A minibinder for an iron complex transport system substrate-binding protein

The target, from Sinosporangium album, has the sequence: MAAYDKAAADFRTRHAASLRNARVGILAYYDPELSLVHDPVKLLPPQVFTDLGGQLATIKGRSGTDKVSLENLDLLDDLDAIFLLAPKADIGGLDSNKLWRRVPAVSRSRVVVADERTYYGSIYSATELVTQFDKLFSTLT

The starting design, a 64-residue minibinder, has the sequence: SEFYLNLNDEQFEDFKKSSLENVEIYKDLLENKGGELSKQEIKFYSGPIISIFEMIAEGEKKRQ

The predicted pose of the binder on its target:
């Protein structure tokens, strides 16, 4: 069995309950811009997450854009967990933002920050992304 | 999602550069590990290459 297939199967077994129930947001922070990374057709992190059986949360709002305004972080209030991509896993000024710190997932420490060097993508392989999602889902237990 | 259509010129040039770097990463994975990749992994790396070129082409056309 290919290494990815085994890692994915192990993940699905380990996190079966959370996969049914957790609403997860995949975000990227390129200072000062916060964006959704939810296109599973074009972008590797959401492709892998949905293949794992994960449920990408619907972010409700009137805007049709990927951007999440730092003034409207209440859009994230319904998320159970956040997978956050940032260059060198550095979220700098976002970490000190008071509205960010009040996001329920953030205040409950259900955030994994992972390294990212490219716009809306990841330097991680699919198998390495499974490892990062495993870290996130481990915060839910 | 059509974020690449709304970028300013500097942001779009950065997007193109970063996207082409991703293409090289995905090509390398396909070329050097293709026999070890599952069918799903092949989709993961080949599909975005096509999407990247489509987004670049659409972004260029909008800026003409």

The site on the target combines helical residues, including Tyr4, Leu44, Gln47, Val48, Asp51 and Ala126, with a tyrosine-rich loop running from Arg117 to Ser125. The binder faces it with two helices and an N-terminal loop. All structures and binding outcomes here are computational estimates, and none has been measured. Each candidate is made from the running best and compared with it.

The first candidate combines Phe3→Trp in the binder's loop, Gly34→Ile in helix 1 and Phe44→Leu in helix 2, and is predicted to weaken binding. Originally, Phe3 lies against the target's Tyr120, Gly34 has no stable contact, and Phe44 nestles among the target's Tyr4, Leu44, Gln47, Val48, Asp51 and Ala126. The variant cannot be placed reliably. Leucine may cover that broad patch poorly, but the three effects cannot be separated.

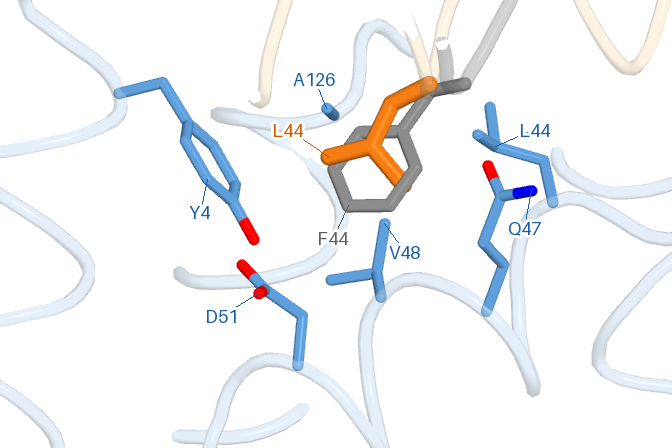
Phe44→Leu near the target's Tyr4, Leu44 and Val48, with the old side chain in gray, the new one in orange and target residues in blue. These views use one predicted model apiece and draw its polar contacts as dashes; only those that persist from model to model count as bonds in the text.

Glu41→Tyr, in helix 2, is disfavored by the calculation. Glutamate rests against the target's Tyr4. An aromatic ring might seem a natural partner there, yet it yields no dependable binding pose.

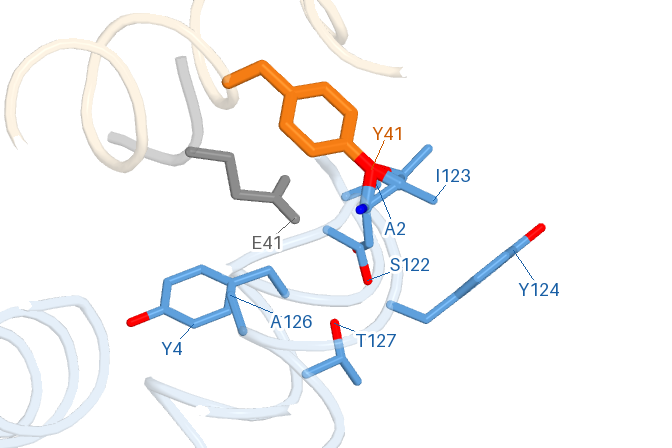
Glu41→Tyr with the target's Tyr4, Ala126 and Thr127.

Glu41→Lys is predicted to impair binding. Lysine offers Tyr4 of the target a long, flexible chain of the opposite charge to glutamate, and the pose again becomes uncertain. Bulk alone is therefore unlikely to explain this position's sensitivity.

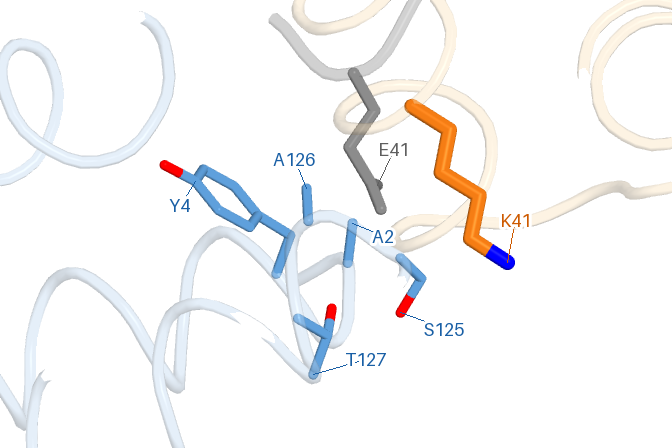
Glu41→Lys near the target's Tyr4 and Ala126, with the variant laid onto the earlier pose.

Asp14→Gly, in helix 1, leaves predicted binding about the same. Neither residue engages the target consistently. Elsewhere the binder's Tyr26 gains contact with the target's Leu44, without evident benefit, and the starting design remains the running best.

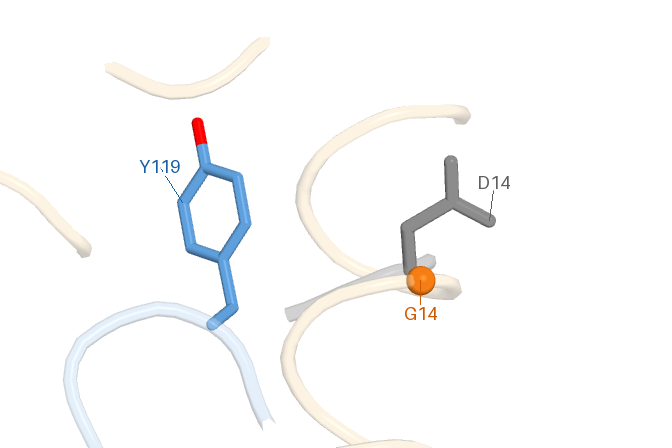
Asp14→Gly with the target's Tyr119.

Gln11→Asn, in helix 1, is predicted to strengthen binding. Glutamine only grazes the target's Tyr119. In a shifted pose, the shorter amide lies against the target's Tyr30 and hydrogen-bonds to the backbone of Asp31, while the binder's Leu7 also reaches Tyr30. These additions plausibly account for the gain, and Asn11 is carried forward.

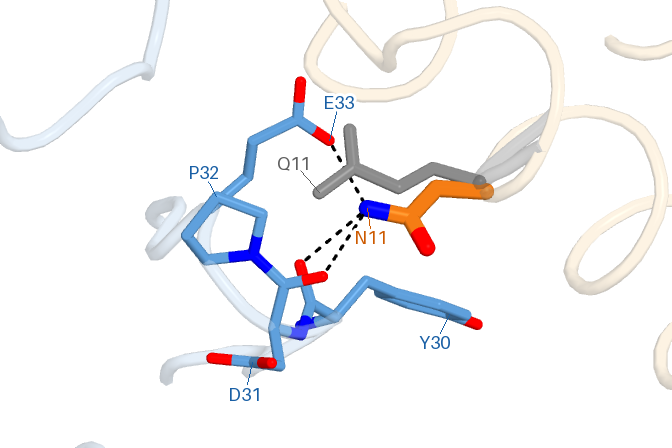
Gln11→Asn beside the target's Tyr30 and Asp31, with the old binder laid onto the new pose.

Together, Phe15→Tyr in helix 1 and Glu41→Asn and Phe44→Leu in helix 2 are computed to be strongly unfavorable. Beforehand, Phe15 brushes the target's Tyr30, Glu41 meets Tyr4, and Phe44 fills its broad patch. Afterward, no credible pose emerges. Disturbing two binder residues that share Tyr4 may be costly, though no single mutation can be blamed.

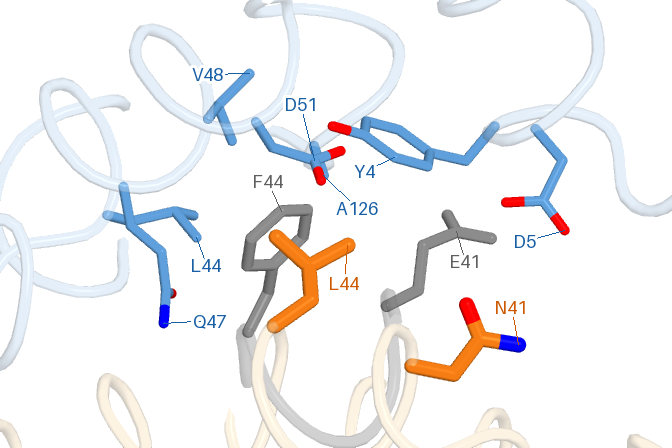
Phe44→Leu and Glu41→Asn near the target's Tyr4, Leu44 and Val48.

The next candidate joins Asn22→Ser and Ile25→Lys in helix 1 with Pro48→Ala in helix 2, and is favored by the calculation. All three original residues make only glancing contacts. The pose shifts, and Ser22 packs against and hydrogen-bonds to the target's Thr118, also bonding to the backbone of Ser122. Lys25 lays its chain along the target's Ile123 and Tyr124, hydrogen-bonds to the Ile123 backbone and forms a salt bridge with Glu128. Ala48 has no persistent contact, although replacing proline may steady the helix. The binder's Leu7 and Asn11 give up their recent contacts, so the new polar network appears to outweigh them. All three mutations enter the running best, with their individual shares unresolved.

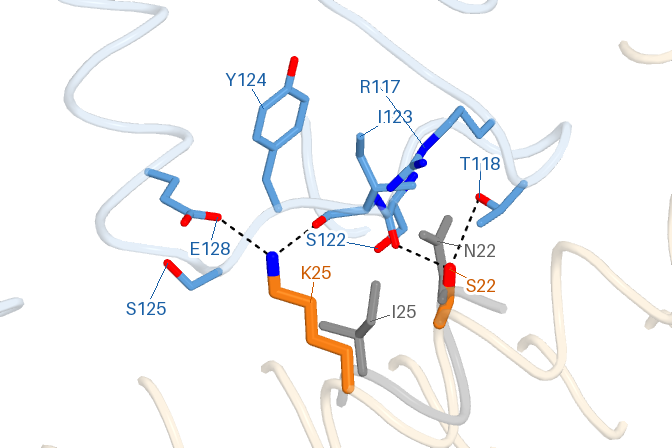
Asn22→Ser and Ile25→Lys with the target's Thr118, Ser122, Ile123 and Glu128.

Phe15→Ser and Tyr26→Phe in helix 1, with Glu41→Pro in helix 2, are predicted to weaken binding sharply. In the running best, Phe15 lies against the target's Tyr119 and Tyr120, while Tyr26 touches Leu44 and hydrogen-bonds to the backbones of Ser122 and Tyr124. The mutations remove a ring, remove a hydroxyl and put proline into a helix where it faces the target's Tyr4. Any of these could underlie the loss of a reliable pose.

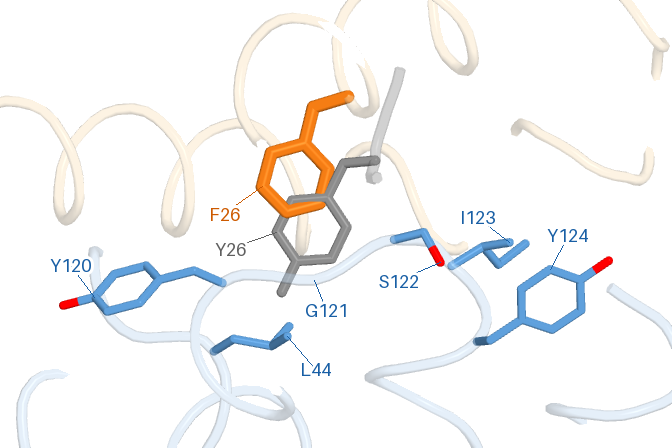
Tyr26→Phe with the target's Leu44, Ser122 and Tyr124.

The calculation disfavors Ser19→Arg, in helix 1. Serine skims the target's Thr118 and Tyr120, whereas arginine presses against Tyr120 and Gly121, and the binder's Lys25 slips off the target's Tyr124. The long side chain may crowd the loop, so added contact need not mean a better fit.

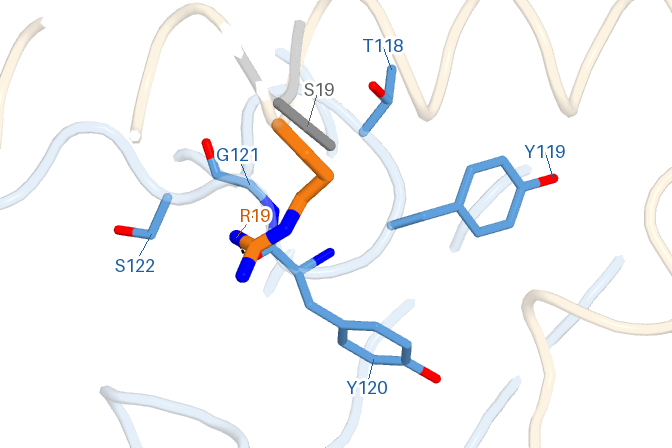
Ser19→Arg beside the target's Thr118, Tyr120 and Gly121.

A candidate carrying Leu5→Asp in the loop and Asp14→Leu and Ser19→Pro in helix 1 is predicted to impair binding severely. Leu5 sits against the target's Tyr30 and Tyr119, while the other two positions make only light contact. The variant has no well-defined pose. A charge in place of that nonpolar contact and a proline within the helix are both plausible causes.

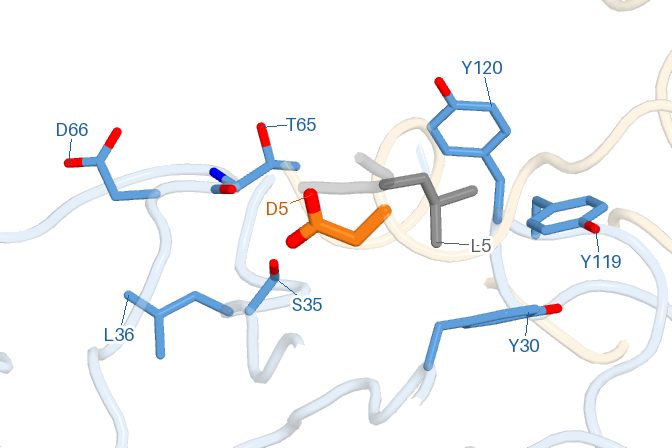
Leu5→Asp near the target's Tyr30 and Tyr119, with the variant laid onto the earlier pose.

Glu41→Val is computed to be highly unfavorable. A short, branched, nonpolar residue replaces the glutamate at the target's Tyr4, and the binder cannot be positioned with confidence. Glutamate's combination of length and negative charge may matter, though its observed packing does not show why.

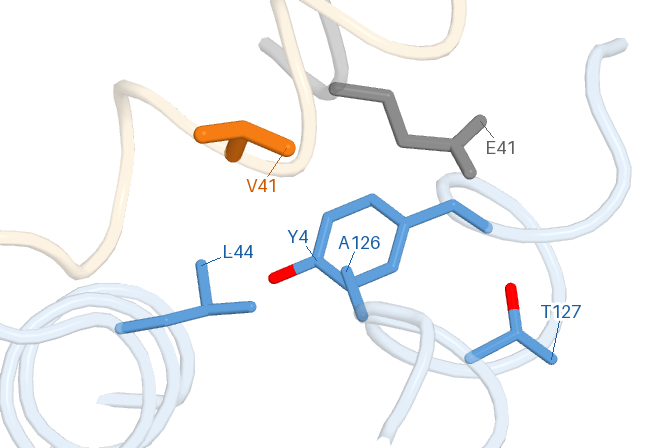
Glu41→Val near the target's Tyr4 and Leu44, with the variant laid onto the earlier pose.

Gly34→Ile, now on its own, is predicted to improve binding and joins the running best. Neither residue holds a contact with the target, and the binder's Lys25 even loses its packing against the target's Tyr124. The contacts do not explain the gain, although replacing flexible glycine might stiffen helix 1. The first candidate's result evidently was a poor guide to this mutation alone.

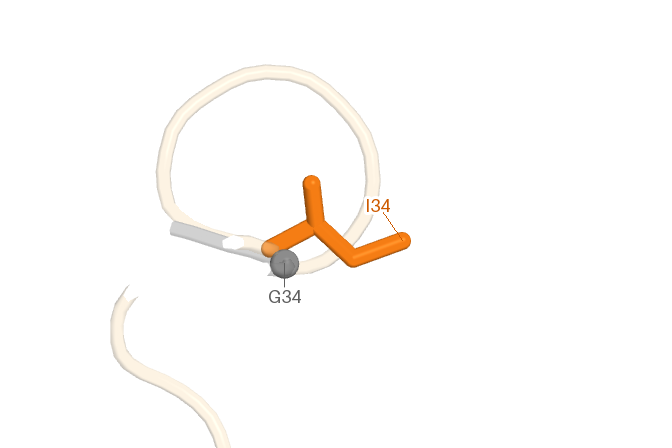
Gly34→Ile, with no target residue close enough to be drawn.

Phe44→Met is predicted to weaken binding. Methionine retains the target's Leu44, Gln47, Val48 and Asp51 but misses Tyr4 and Ala126. The binder's Gln40 also leaves Tyr4, and its Tyr26 loses the hydrogen bond to the target's Tyr124 backbone. A flat ring seems to span this patch better than a slender chain.

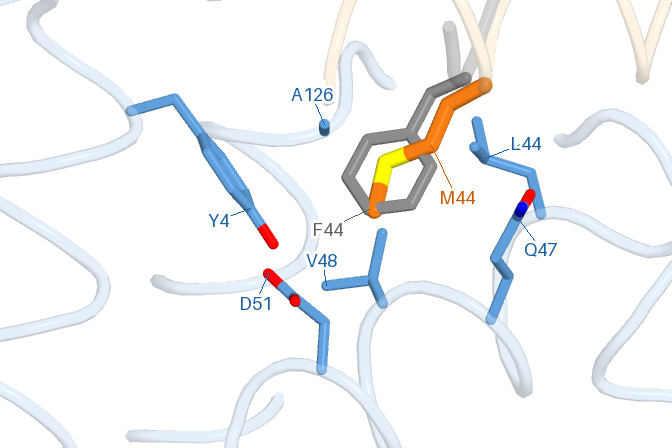
Phe44→Met among the target's Tyr4, Leu44, Val48 and Ala126.

The reversion Ser22→Asn is strongly disfavored by the calculation. Serine here hydrogen-bonds to the target's Ser122 backbone. Asparagine keeps that bond and adds one to Thr118, but the binder's Tyr26 loses its bond to the target's Tyr124 backbone. This single change shows that serine matters in the current design, perhaps because its small size lets the helix sit close to the loop.

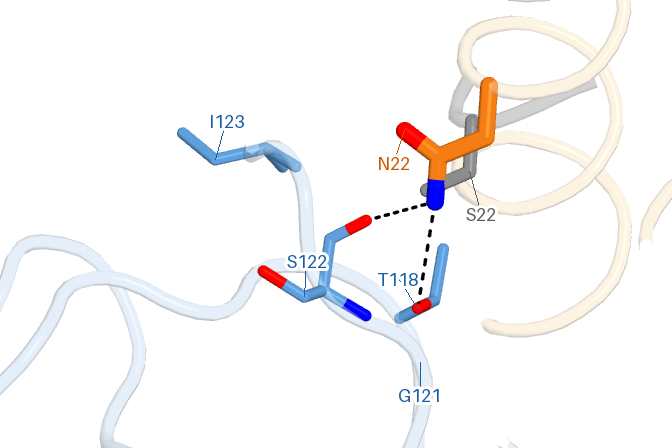
Ser22→Asn with the target's Thr118 and Ser122.

Asn6→Pro, in the binder's loop, is computed to be unfavorable. Neither residue makes a lasting contact. The binder's Phe15 gains the target's Thr118 while its Lys25 stops packing against Ile123, suggesting an indirect effect of constraining the backbone.

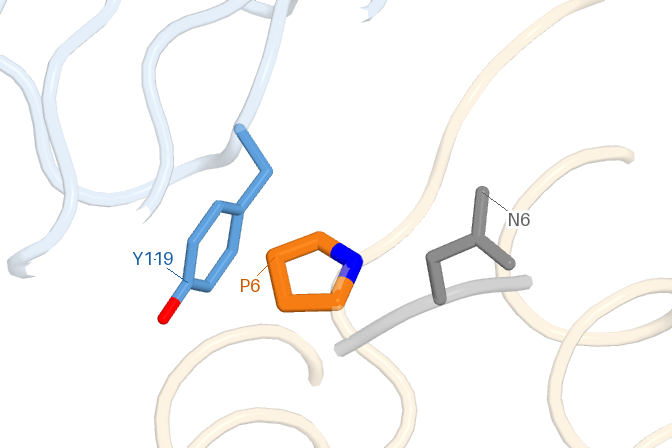
Asn6→Pro and the target's Tyr119, with the old binder laid onto the new pose.

Glu41→Tyr, repeated in the current running best, is predicted to impair binding greatly. Replacing the glutamate that meets the target's Tyr4 once more leaves the pose unresolved, so the intervening mutations have not made this position tolerant of a ring.

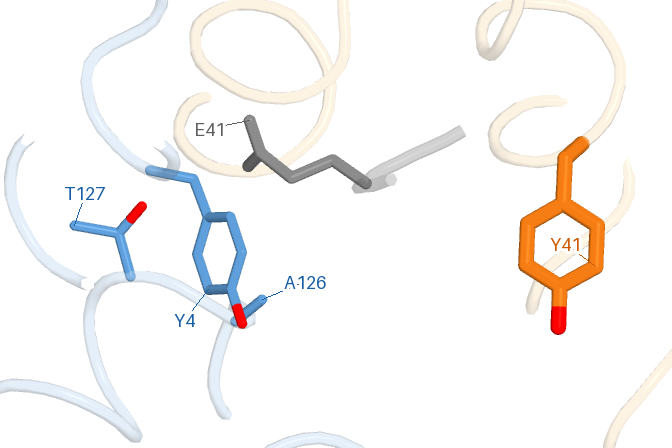
Glu41→Tyr near the target's Tyr4 and Ala126, with the variant laid onto the earlier pose.

Phe3→Trp in the loop, with Gln40→Lys and Phe44→Met in helix 2, is disfavored by the calculation. Tryptophan keeps the target's Thr65 and Tyr120, trades Leu43 for Tyr119 and hydrogen-bonds to Thr65. Lys40 forms a salt bridge with the target's Asp51, but leaves Tyr4 and approaches the like charge of Arg12. Met44 again misses Tyr4 and Ala126. Since methionine was disfavored alone, the effects of the other two mutations remain uncertain.

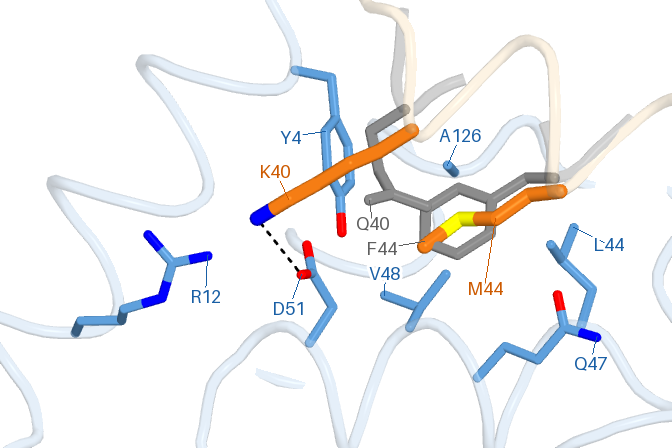
Phe44→Met and Gln40→Lys with the target's Tyr4, Arg12 and Asp51.

Ser18→Ile, in helix 1, is predicted to weaken binding. Serine fits against the target's Arg117 and Thr118 and hydrogen-bonds to the Arg117 backbone. Isoleucine, which has no hydroxyl, touches Tyr119 instead, apparently a poor exchange.

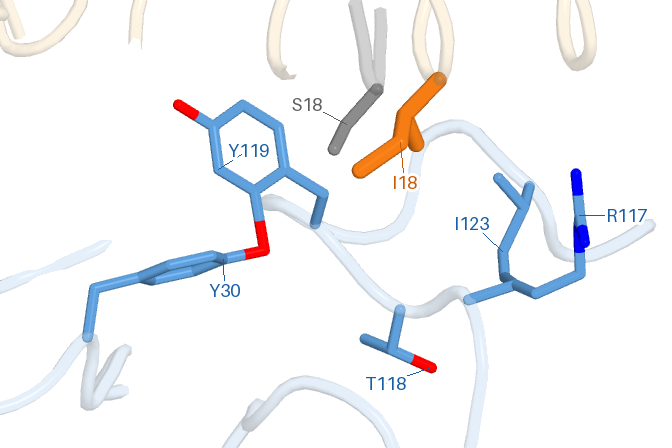
Ser18→Ile with the target's Arg117, Thr118 and Tyr119.

The overall best design carries Gln11→Asn, Asn22→Ser, Ile25→Lys, Gly34→Ile and Pro48→Ala. It has a confidently modelled interface and is predicted to bind far better than the starting design.

Its sequence is: SEFYLNLNDENFEDFKKSSLESVEKYKDLLENKIGELSKQEIKFYSGAIISIFEMIAEGEKKRQ

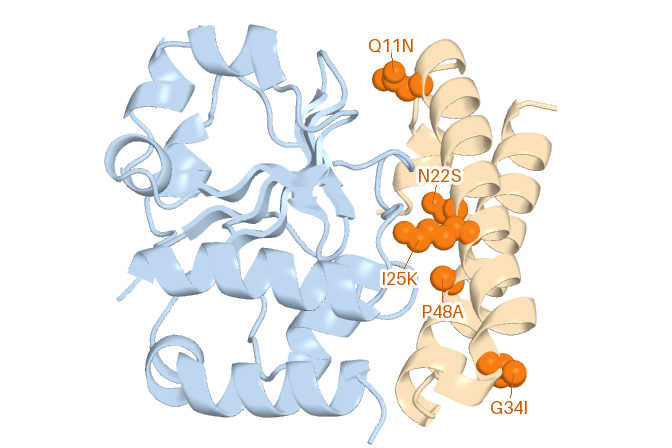
The whole final complex, with the target in pale blue, the binder in pale orange and side chains that differ from the start as orange spheres.

For this target, the predictions favor a binder that covers the helical patch and hydrogen-bonds to the backbone of the neighboring loop. On helix 2, they favor a phenylalanine ring at position 44 and glutamate at 41, both against the target's Tyr4. The binder's Gln40 adjoins them, Tyr45 bonds to the target's Ala126 backbone, and Ser51 and Met55 meet Lys42. On helix 1, they favor small hydroxyl side chains at 18 and 22. The best design also uses Tyr26 to reach the loop backbone, and Glu21 and Lys25 to pair with the target's Arg117 and Glu128, while its Phe3, Leu7 and Phe15 supply nonpolar cover around the target's Tyr119 and Tyr120. These supporting residues were not tested singly.

Asparagine at 11 and isoleucine at 34 are each favored, although neither holds a steady contact in the final model. The predictions argue against replacing Glu41, giving up the ring at 44, enlarging the serines at 18, 19 or 22, and placing proline at 6.